Biochemist: The target is a YlbF family regulator from Thermoanaerobacteraceae: MSLVLAKALELGAALSKCEELREVREAERAMLEDPAARALIEEFQNCRQELEWARLQGMEPTAEQEEAFRSVRERMNANPHIIRFLEVQERFEKVLQQVNQIISHALYGGCGGGCAGCSGCEE

The starting nanobody, numbered sequentially rather than by an antibody scheme, is: QLQLVESGGGLVQAGGSMRLSCAASGSLSGYIVGWHRQAPGKQRELVAAIYKGRTLYDDSVKGRFTISRDNTKNTVYLQMNSLKVEDTAVYYCARLDSSSSSEFSYWGQGTQVTVSS

Here is the predicted structure of the unmutated complex.
Amino acid sequence: MSLVLAKALELGAALSKCEELREVREAERAMLEDPAARALIEEFQNCRQELEWARLQGMEPTAEQEEAFRSVRERMNANPHIIRFLEVQERFEKVLQQVNQIISHALYGGCGGGCAGCSGCEE
Amino acid sequence: QLQLVESGGGLVQAGGSMRLSCAASGSLSGYIVGWHRQAPGKQRELVAAIYKGRTLYDDSVKGRFTISRDNTKNTVYLQMNSLKVEDTAVYYCARLDSSSSSEFSYWGQGTQVTVSS
């Protein structure tokens, strides 16, 4: 196994055990165990599919379709399990962004002897 | 992750018929599913779509192609009749993902359809 692959396995193990991912999994479970949250997610899916079906036919959504979409979004924003899930998901996505930034910096950000892509580096 | 696998493509003479299948590893019920095609050097285009028993066809295939779905098998079909040389393309099955933007997000690898004159 190459050194790069060995470190990638260590990174994967660390990510799998991080608090942020654990919180995402716990929040997702709580959300999917809540019948109200499940119904709202399904309703949201249906509203989006109806809006897109109208668009594929070159048609404007009906006022009823647009109101249904607004209504479900408002109720999702009031469901504590859905909101908690979105919050923890954002935090985990930031961890992944930080990992990606570290990798990108190592490859490009340090400008190690030839830096065509260094313009605009902020570090 | 949802996986889509197309099958049924091959070589057929102009005027002939062919049926494509799209098998899904998960539910297609309640989702828009479309057949797209990409001819050499051209952009991928929507050919037909199905959603809750409603169907939609590109004008170039209307009356010749029929999209259908079997929810018990999680499979969508494209029956292609009166095939023309210009129908030659790689055909892709795709499902619209409601959790992302308004684009098809799950794609199969495609099946080649070649119509000879």

Structural biologist: All the structures and binding changes here are computed predictions, not laboratory measurements.

Biochemist: Is the binder variant with I32Y and K52T harmful or helpful?

Structural biologist: Very harmful, the prediction suggests. In the parent sequence, binder I32 in CDR1 nestles against target Q49, E52, W53 and L56, while binder K52 only grazes the target. The variant cannot be placed reliably. Tyrosine may be too bulky for position 32, though the swaps aren't separated.

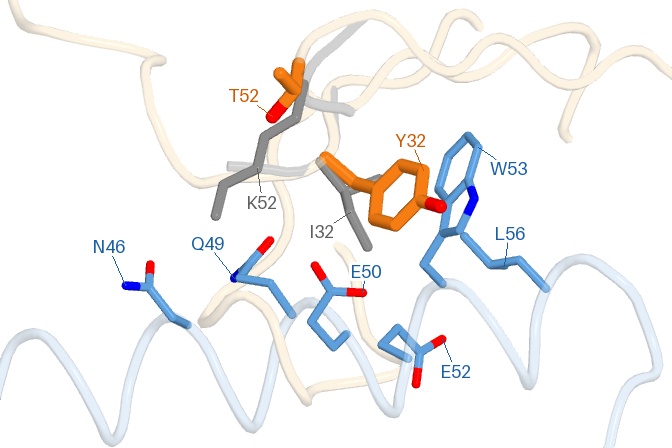
I32Y and K52T overlaid on the parent's pose, with old side chains gray, new ones orange, and target Q49, E52, W53 and their neighbors blue. Throughout, dashed lines are the polar contacts of just the one model drawn; the description keeps to bonds found in a majority of the models.

Biochemist: Would Y31H, Y51F and K52R be a step backward?

Structural biologist: No, predicted binding stands about still, so the parent sequence stays. Binder positions 31 and 51 lose their hydrogen bonds to target Q45 and E50, respectively. The new R52 gains a hydrogen bond to target N46 and a salt bridge with E50, which may compensate.

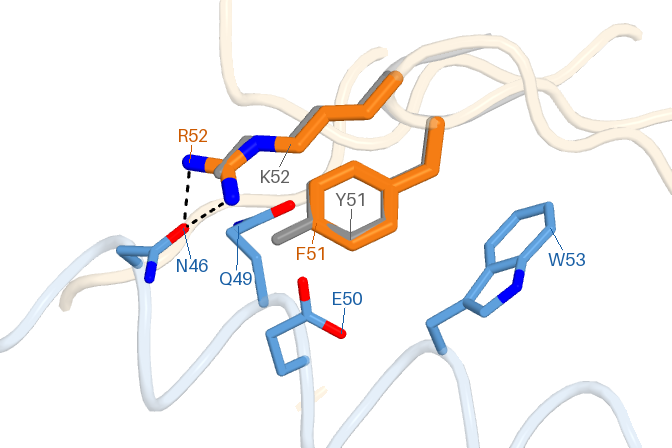
Y51F and K52R beside target N46, Q49, E50 and W53.

Biochemist: Is it correct that the G30D, A49R and S99T variant outperforms the parent sequence?

Structural biologist: No, it is predicted to underperform badly, with no trustworthy binding arrangement. The binder's small A49 rests on target W53, whereas its G30 and S99 make little contact. Arginine crowding the tryptophan is a plausible, unproven cause.

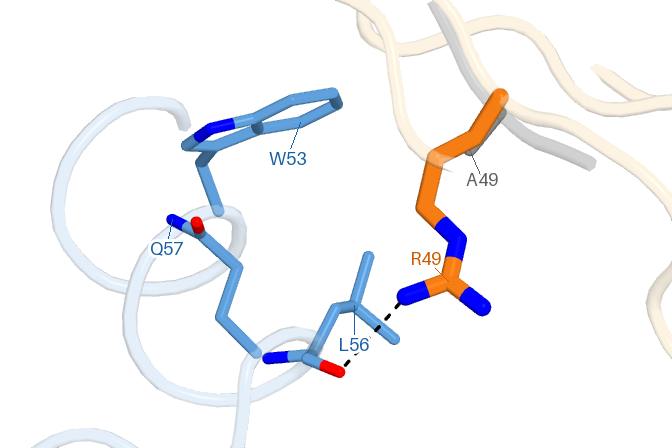
A49R beside target W53, L56 and Q57.

Biochemist: Tighter or looser binding after T55L, S98A and S100I?

Structural biologist: Tighter, as modelled, and this becomes the parent sequence. In CDR3, binder S100 offers just a backbone hydrogen bond to target R48, but isoleucine reaches a hydrophobic patch of target M31, I41, M76, F85 and L86. Burying that surface probably helps, although other things change too. Binder A98 now packs against target R48 and bonds through the backbone to Q45, reversing serine's roles, and binder S101 gains a hydrogen bond to target Q89. Position 55 stays peripheral.

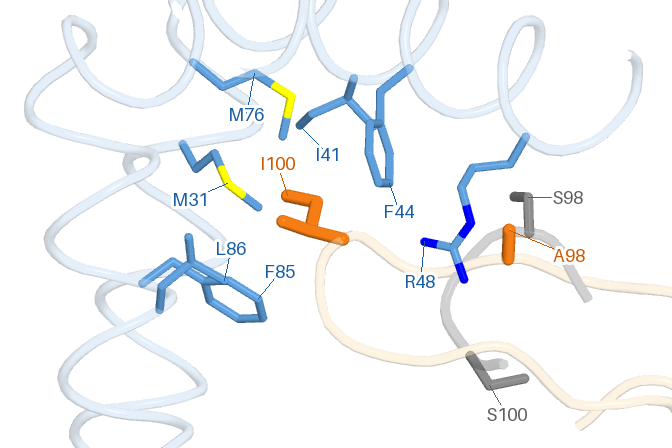
S100I and S98A near target M31, I41, R48, M76, F85 and L86, with the old binder overlaid on the new pose.

Biochemist: Do I32M, I50M and L96Q harm or help?

Structural biologist: They apparently harm predicted binding. Binder M32 misses target L56, which isoleucine reaches, and Q96 gives up leucine's backbone hydrogen bond to target Q49 and its packing against E52. Binder position 50 hardly participates either way. New contacts from binder G30 and L46 seem insufficient to compensate.

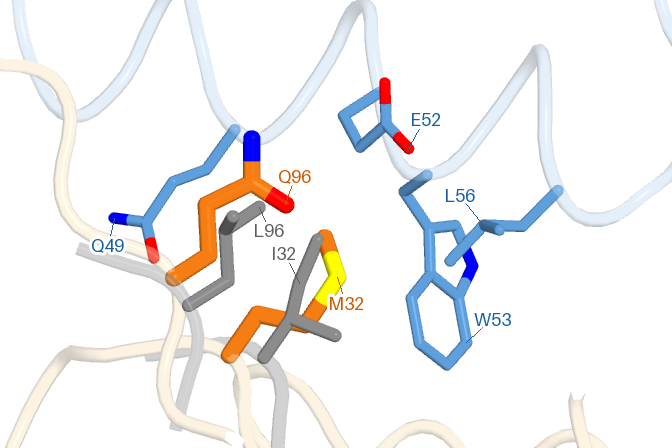
I32M and L96Q with target Q49, E52, W53 and L56.

Biochemist: Would Y31F with S99Y set the binder back?

Structural biologist: No, it is more like standing still in the prediction, and neither swap is kept. Binder F31 settles against target Q45. Binder Y99 trades a backbone hydrogen bond with target R48 for a hydrogen bond to E28 and packing against I41 and F85. The contacts don't explain why these additions bring no benefit.

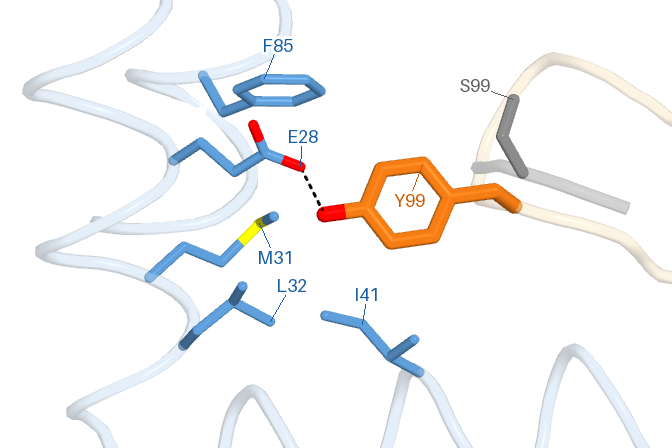
S99Y among target E28, M31, L32, I41 and F85.

Biochemist: Is it fair to say that Y51I, L56N and I100V together beat the parent sequence?

Structural biologist: No, they fall far short in predicted binding, and no dependable complex emerges. In the parent sequence, binder Y51 and L56 both lie against target W53, while binder I100 covers the hydrophobic patch. Smaller or more polar replacements may weaken both regions at once.

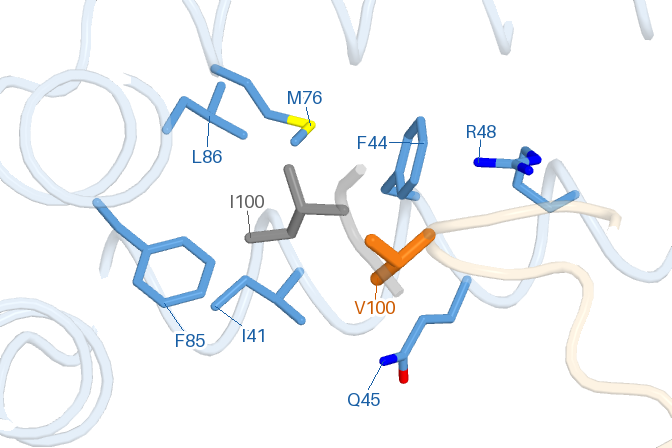
I100V overlaid on the parent's pose, near target I41, F44, M76, F85 and L86.

Biochemist: Tighter or looser with I50A and Y51F?

Structural biologist: Neither, really, by the prediction, so the parent sequence stands. Binder F51 loses the hydrogen bond to target E50 but keeps its ring against Q49, E50 and W53, suggesting that the hydroxyl is dispensable. Binder position 50 merely brushes target W53 before and after.

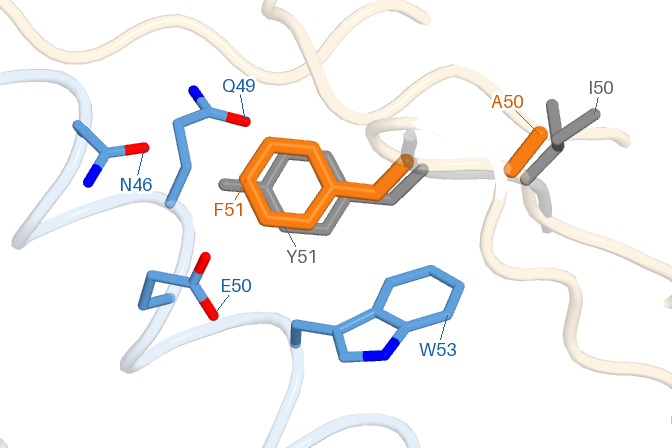
Y51F and I50A with target N46, Q49, E50 and W53.

Biochemist: Is combining I50L, Y51L and R54S harmful or helpful?

Structural biologist: Harmful, going by the prediction. Binder L51 loses both packing and hydrogen bonding with target E50, and S54 cannot make arginine's salt bridge to that same glutamate. Binder position 50 remains marginal. Losing only the hydrogen bond is tolerated, so the broader retreat from target E50 may be the problem.

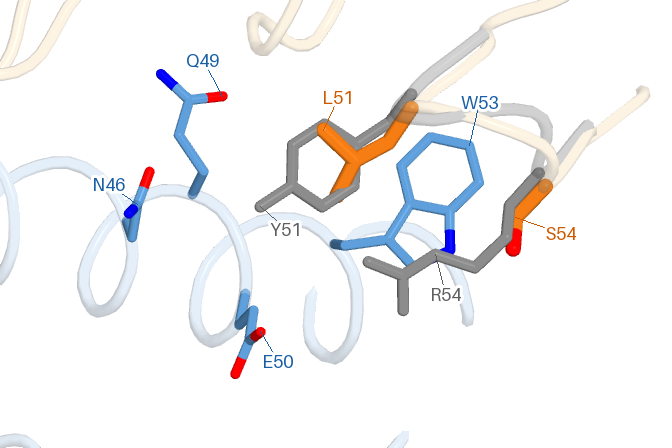
Y51L and R54S beside target N46, Q49, E50 and W53.

Biochemist: Would Y51R, S101F and E103I be a step backward?

Structural biologist: No, computed binding holds level, and the variant isn't adopted. Binder R51 keeps tyrosine's packing, forms a salt bridge with target E50 and hydrogen-bonds to N46. Binder F101 exchanges a hydrogen bond to target Q89 for packing against F85, L86 and Q89. However, binder I103 loses the salt bridge to target R48, and binder I100 slips off target I41, so gains and losses may cancel.

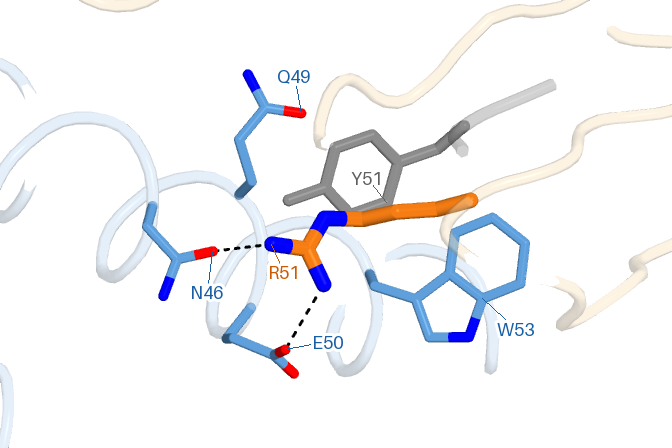
Y51R with target N46, Q49, E50 and W53.

Biochemist: Is it correct that L96S with A98N outperforms the parent sequence?

Structural biologist: Incorrect; it is expected to underperform. Both new side chains hydrogen-bond to target Q49, but binder position 96 stops packing against target E52, and position 98 shifts its packing from target R48 to Q45. Polar groups must shed water to bind, so their new bonds may not repay the lost packing.

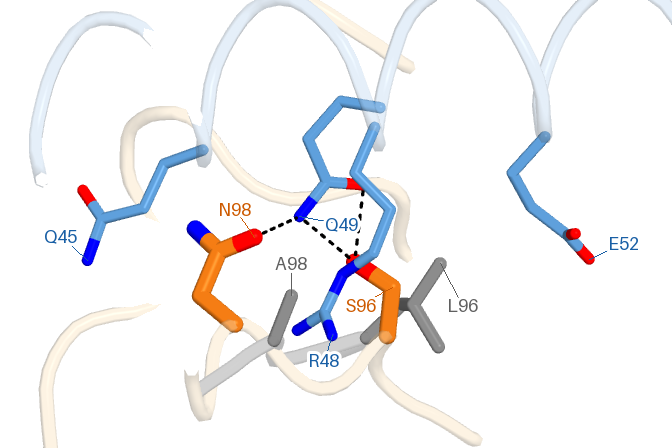
A98N and L96S near target Q45, R48, Q49 and E52.

Biochemist: Tighter or looser after A98S and S101L?

Structural biologist: Tighter in the prediction, making this the new parent sequence. Binder L101 replaces serine's hydrogen bond to target Q89 with packing against F85 and Q89, while the restored S98 lies against target Q45 and R48. Leucine plausibly extends the hydrophobic contact beside binder I100, though its effect isn't isolated.

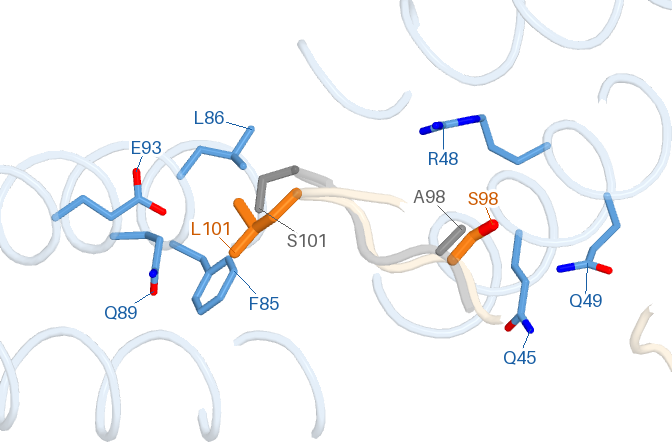
A98S and S101L with target Q45, R48, F85, L86 and Q89.

Biochemist: Are Y31F, L56A and I100G harmful or helpful?

Structural biologist: Severely harmful to modelled binding. Lacking a side chain, binder G100 abandons the hydrophobic patch, including target F44. Binder A56 still meets target W53 but no longer reaches target L56 or Q57. Binder F31 only skims target Q45, and binder L101 and E103 also lose packing. Such widespread loss probably explains the size of the drop.

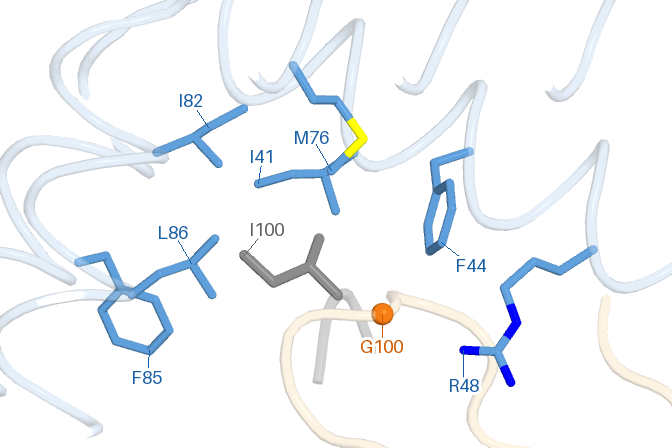
I100G amid target I41, F44, M76, I82, F85 and L86.

Biochemist: Would I32D, S98G and E103D move the binder backward?

Structural biologist: Yes, predicted binding worsens sharply, leaving the variant's placement uncertain. Aspartate at binder position 32 would put a negative charge where isoleucine packs beside target E52 and W53, inviting repulsion. The other swaps shorten residues that contact target R48, so they may contribute.

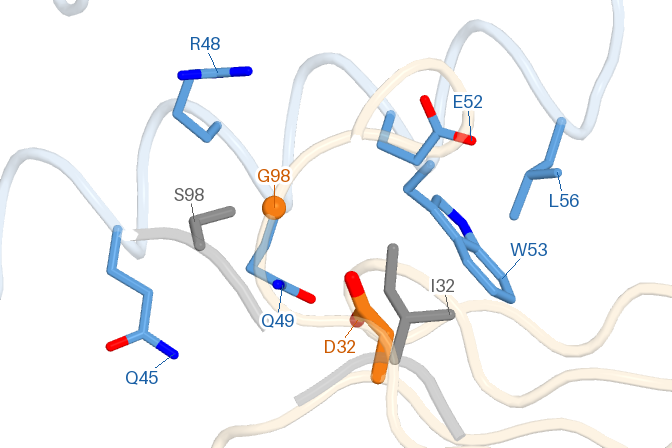
I32D and S98G overlaid on the parent's pose, with target Q45, R48, Q49, E52, W53 and L56.

Biochemist: Is it accurate to say that L96I with L101F outdoes the parent sequence?

Structural biologist: No, its computed binding is weaker. Binder position 96 still contacts target Q49 and E52, position 101 still meets target F85 and Q89, and binder S98 even gains a hydrogen bond to target Q49. The contacts leave this decline unexplained.

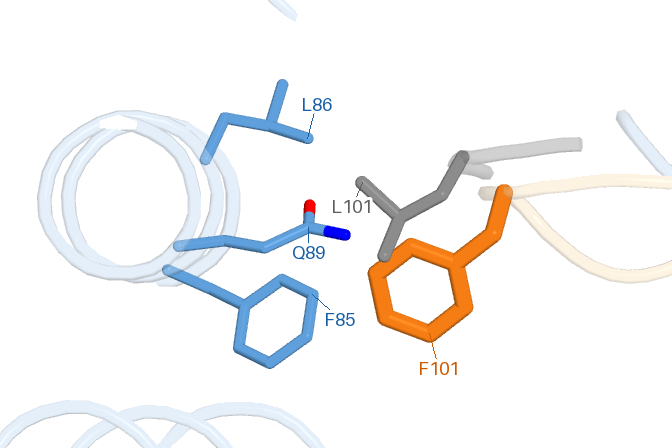
L101F beside target F85, L86 and Q89.

Biochemist: Tighter or looser with Y31V, S98G and L101V?

Structural biologist: Looser, as predicted. Binder position 31 moves its packing from target Q45 to Q49. Binder G98 loses packing against target Q45 and R48, although backbone hydrogen bonds from it and binder S99 now reach them. Binder V101 keeps leucine's partners. Every replacement is smaller, so the fit may be less snug.

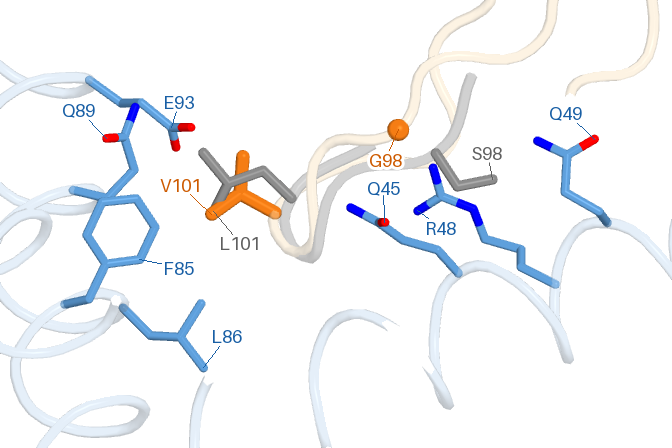
L101V and S98G near target Q45, R48, F85 and Q89.

Biochemist: Do I32V, R54Y and L55D hurt or help?

Structural biologist: They appear to hurt predicted binding. Binder V32 retains the backbone hydrogen bond to target Q49, but its packing shrinks to W53 alone. Binder Y54 stays against target W53 without the salt bridge to E50, and binder D55 scarcely meets the target. Reduced packing and lost charge pairing are both plausible causes.

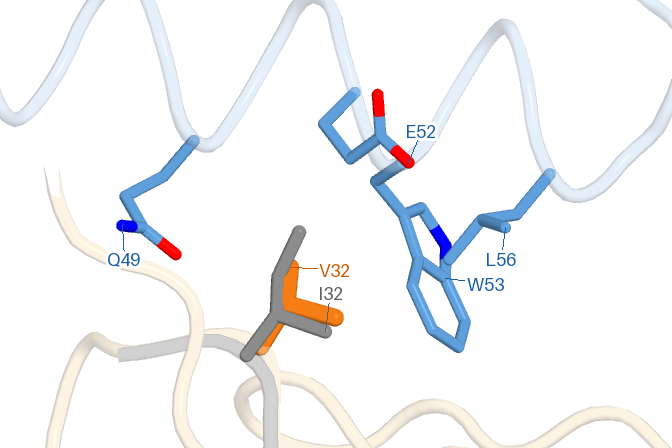
I32V with target Q49, E52, W53 and L56.

Biochemist: Would S99G with I100G be a step backward?

Structural biologist: Yes, binding is expected to worsen. Binder position 99 makes only glancing contact either way, but G100 again leaves the hydrophobic patch uncovered, and neighboring S98 and L101 lose packing. Consecutive glycines may also make the loop floppier and costlier to hold in place.

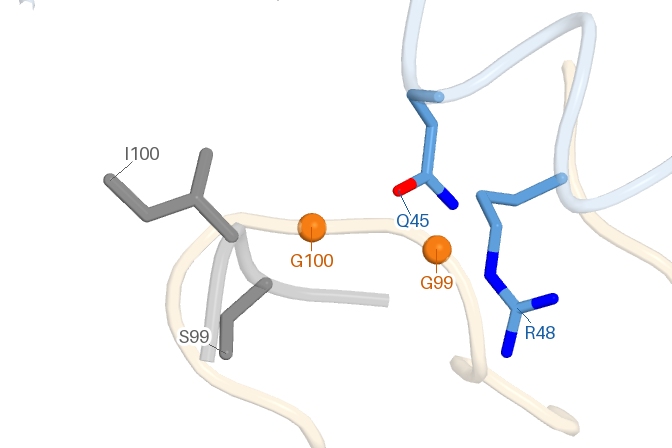
I100G and S99G near target Q45 and R48, with the old binder overlaid on the new pose.

Biochemist: Is it correct that the Y51R, L96F and S98A variant outperforms the parent sequence?

Structural biologist: Correct; it is predicted to bind better, and the swaps are kept. Binder R51 preserves tyrosine's packing, replaces the hydrogen bond to target E50 with a salt bridge, and hydrogen-bonds to N46. Binder F96 keeps leucine's contacts and adds packing against target Q49, while binder A98 regains the backbone bond to target Q45. Y51R also appears in a variant with no net gain, so the credit belongs to the combination.

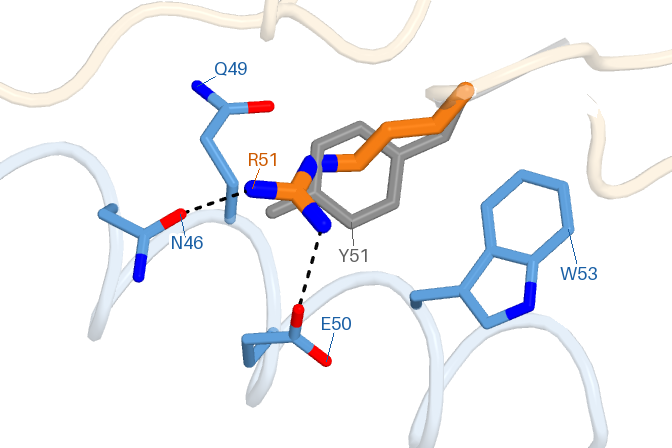
Y51R beside target N46, Q49, E50 and W53.

Biochemist: Which design is best overall?

Structural biologist: That last variant, which is predicted to bind far better than the starting nanobody. It carries Y51R, T55L, L96F, S98A, S100I and S101L: QLQLVESGGGLVQAGGSMRLSCAASGSLSGYIVGWHRQAPGKQRELVAAIRKGRLLYDDSVKGRFTISRDNTKNTVYLQMNSLKVEDTAVYYCARFDASILSEFSYWGQGTQVTVSS

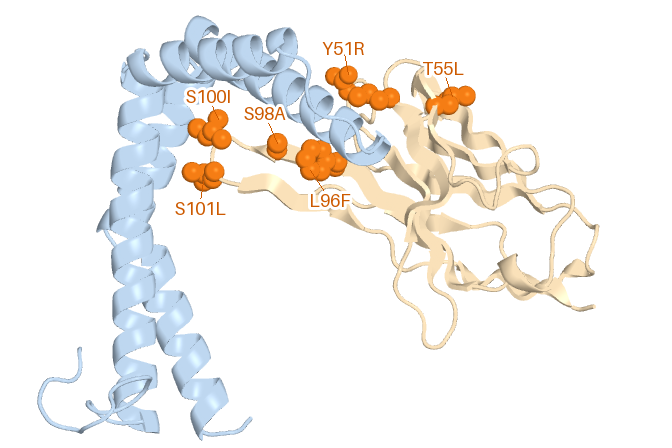
The whole final complex, with the target pale blue, the binder pale orange, and side chains that differ from the start as orange spheres.

Biochemist: What does this target want from a binder?

Structural biologist: The predictions favor covering two regions of its helical surface. One is the hydrophobic patch of target M31, F44, M76, F85 and L86, served by isoleucine at binder position 100 with leucine at 101 alongside. The other surrounds target W53, where the preferred binder has isoleucine at 32, a small alanine at 49 and leucine at 56.

Around these, they favor complementary charges: binder arginines at 51 and 54 facing target E50, and binder glutamate at 103 facing target R48. An aromatic ring also serves at 51. Binder phenylalanine at 96 suits target Q49 and E52, tyrosine at 31 rests on target Q45, and either alanine or serine fits at 98.

They disfavor variants that replace binder I32, put arginine at 49, shrink 56 or 100, make 96 polar, or give up the salt bridge from 54. Because those swaps all come in combinations, each individual preference remains an inference.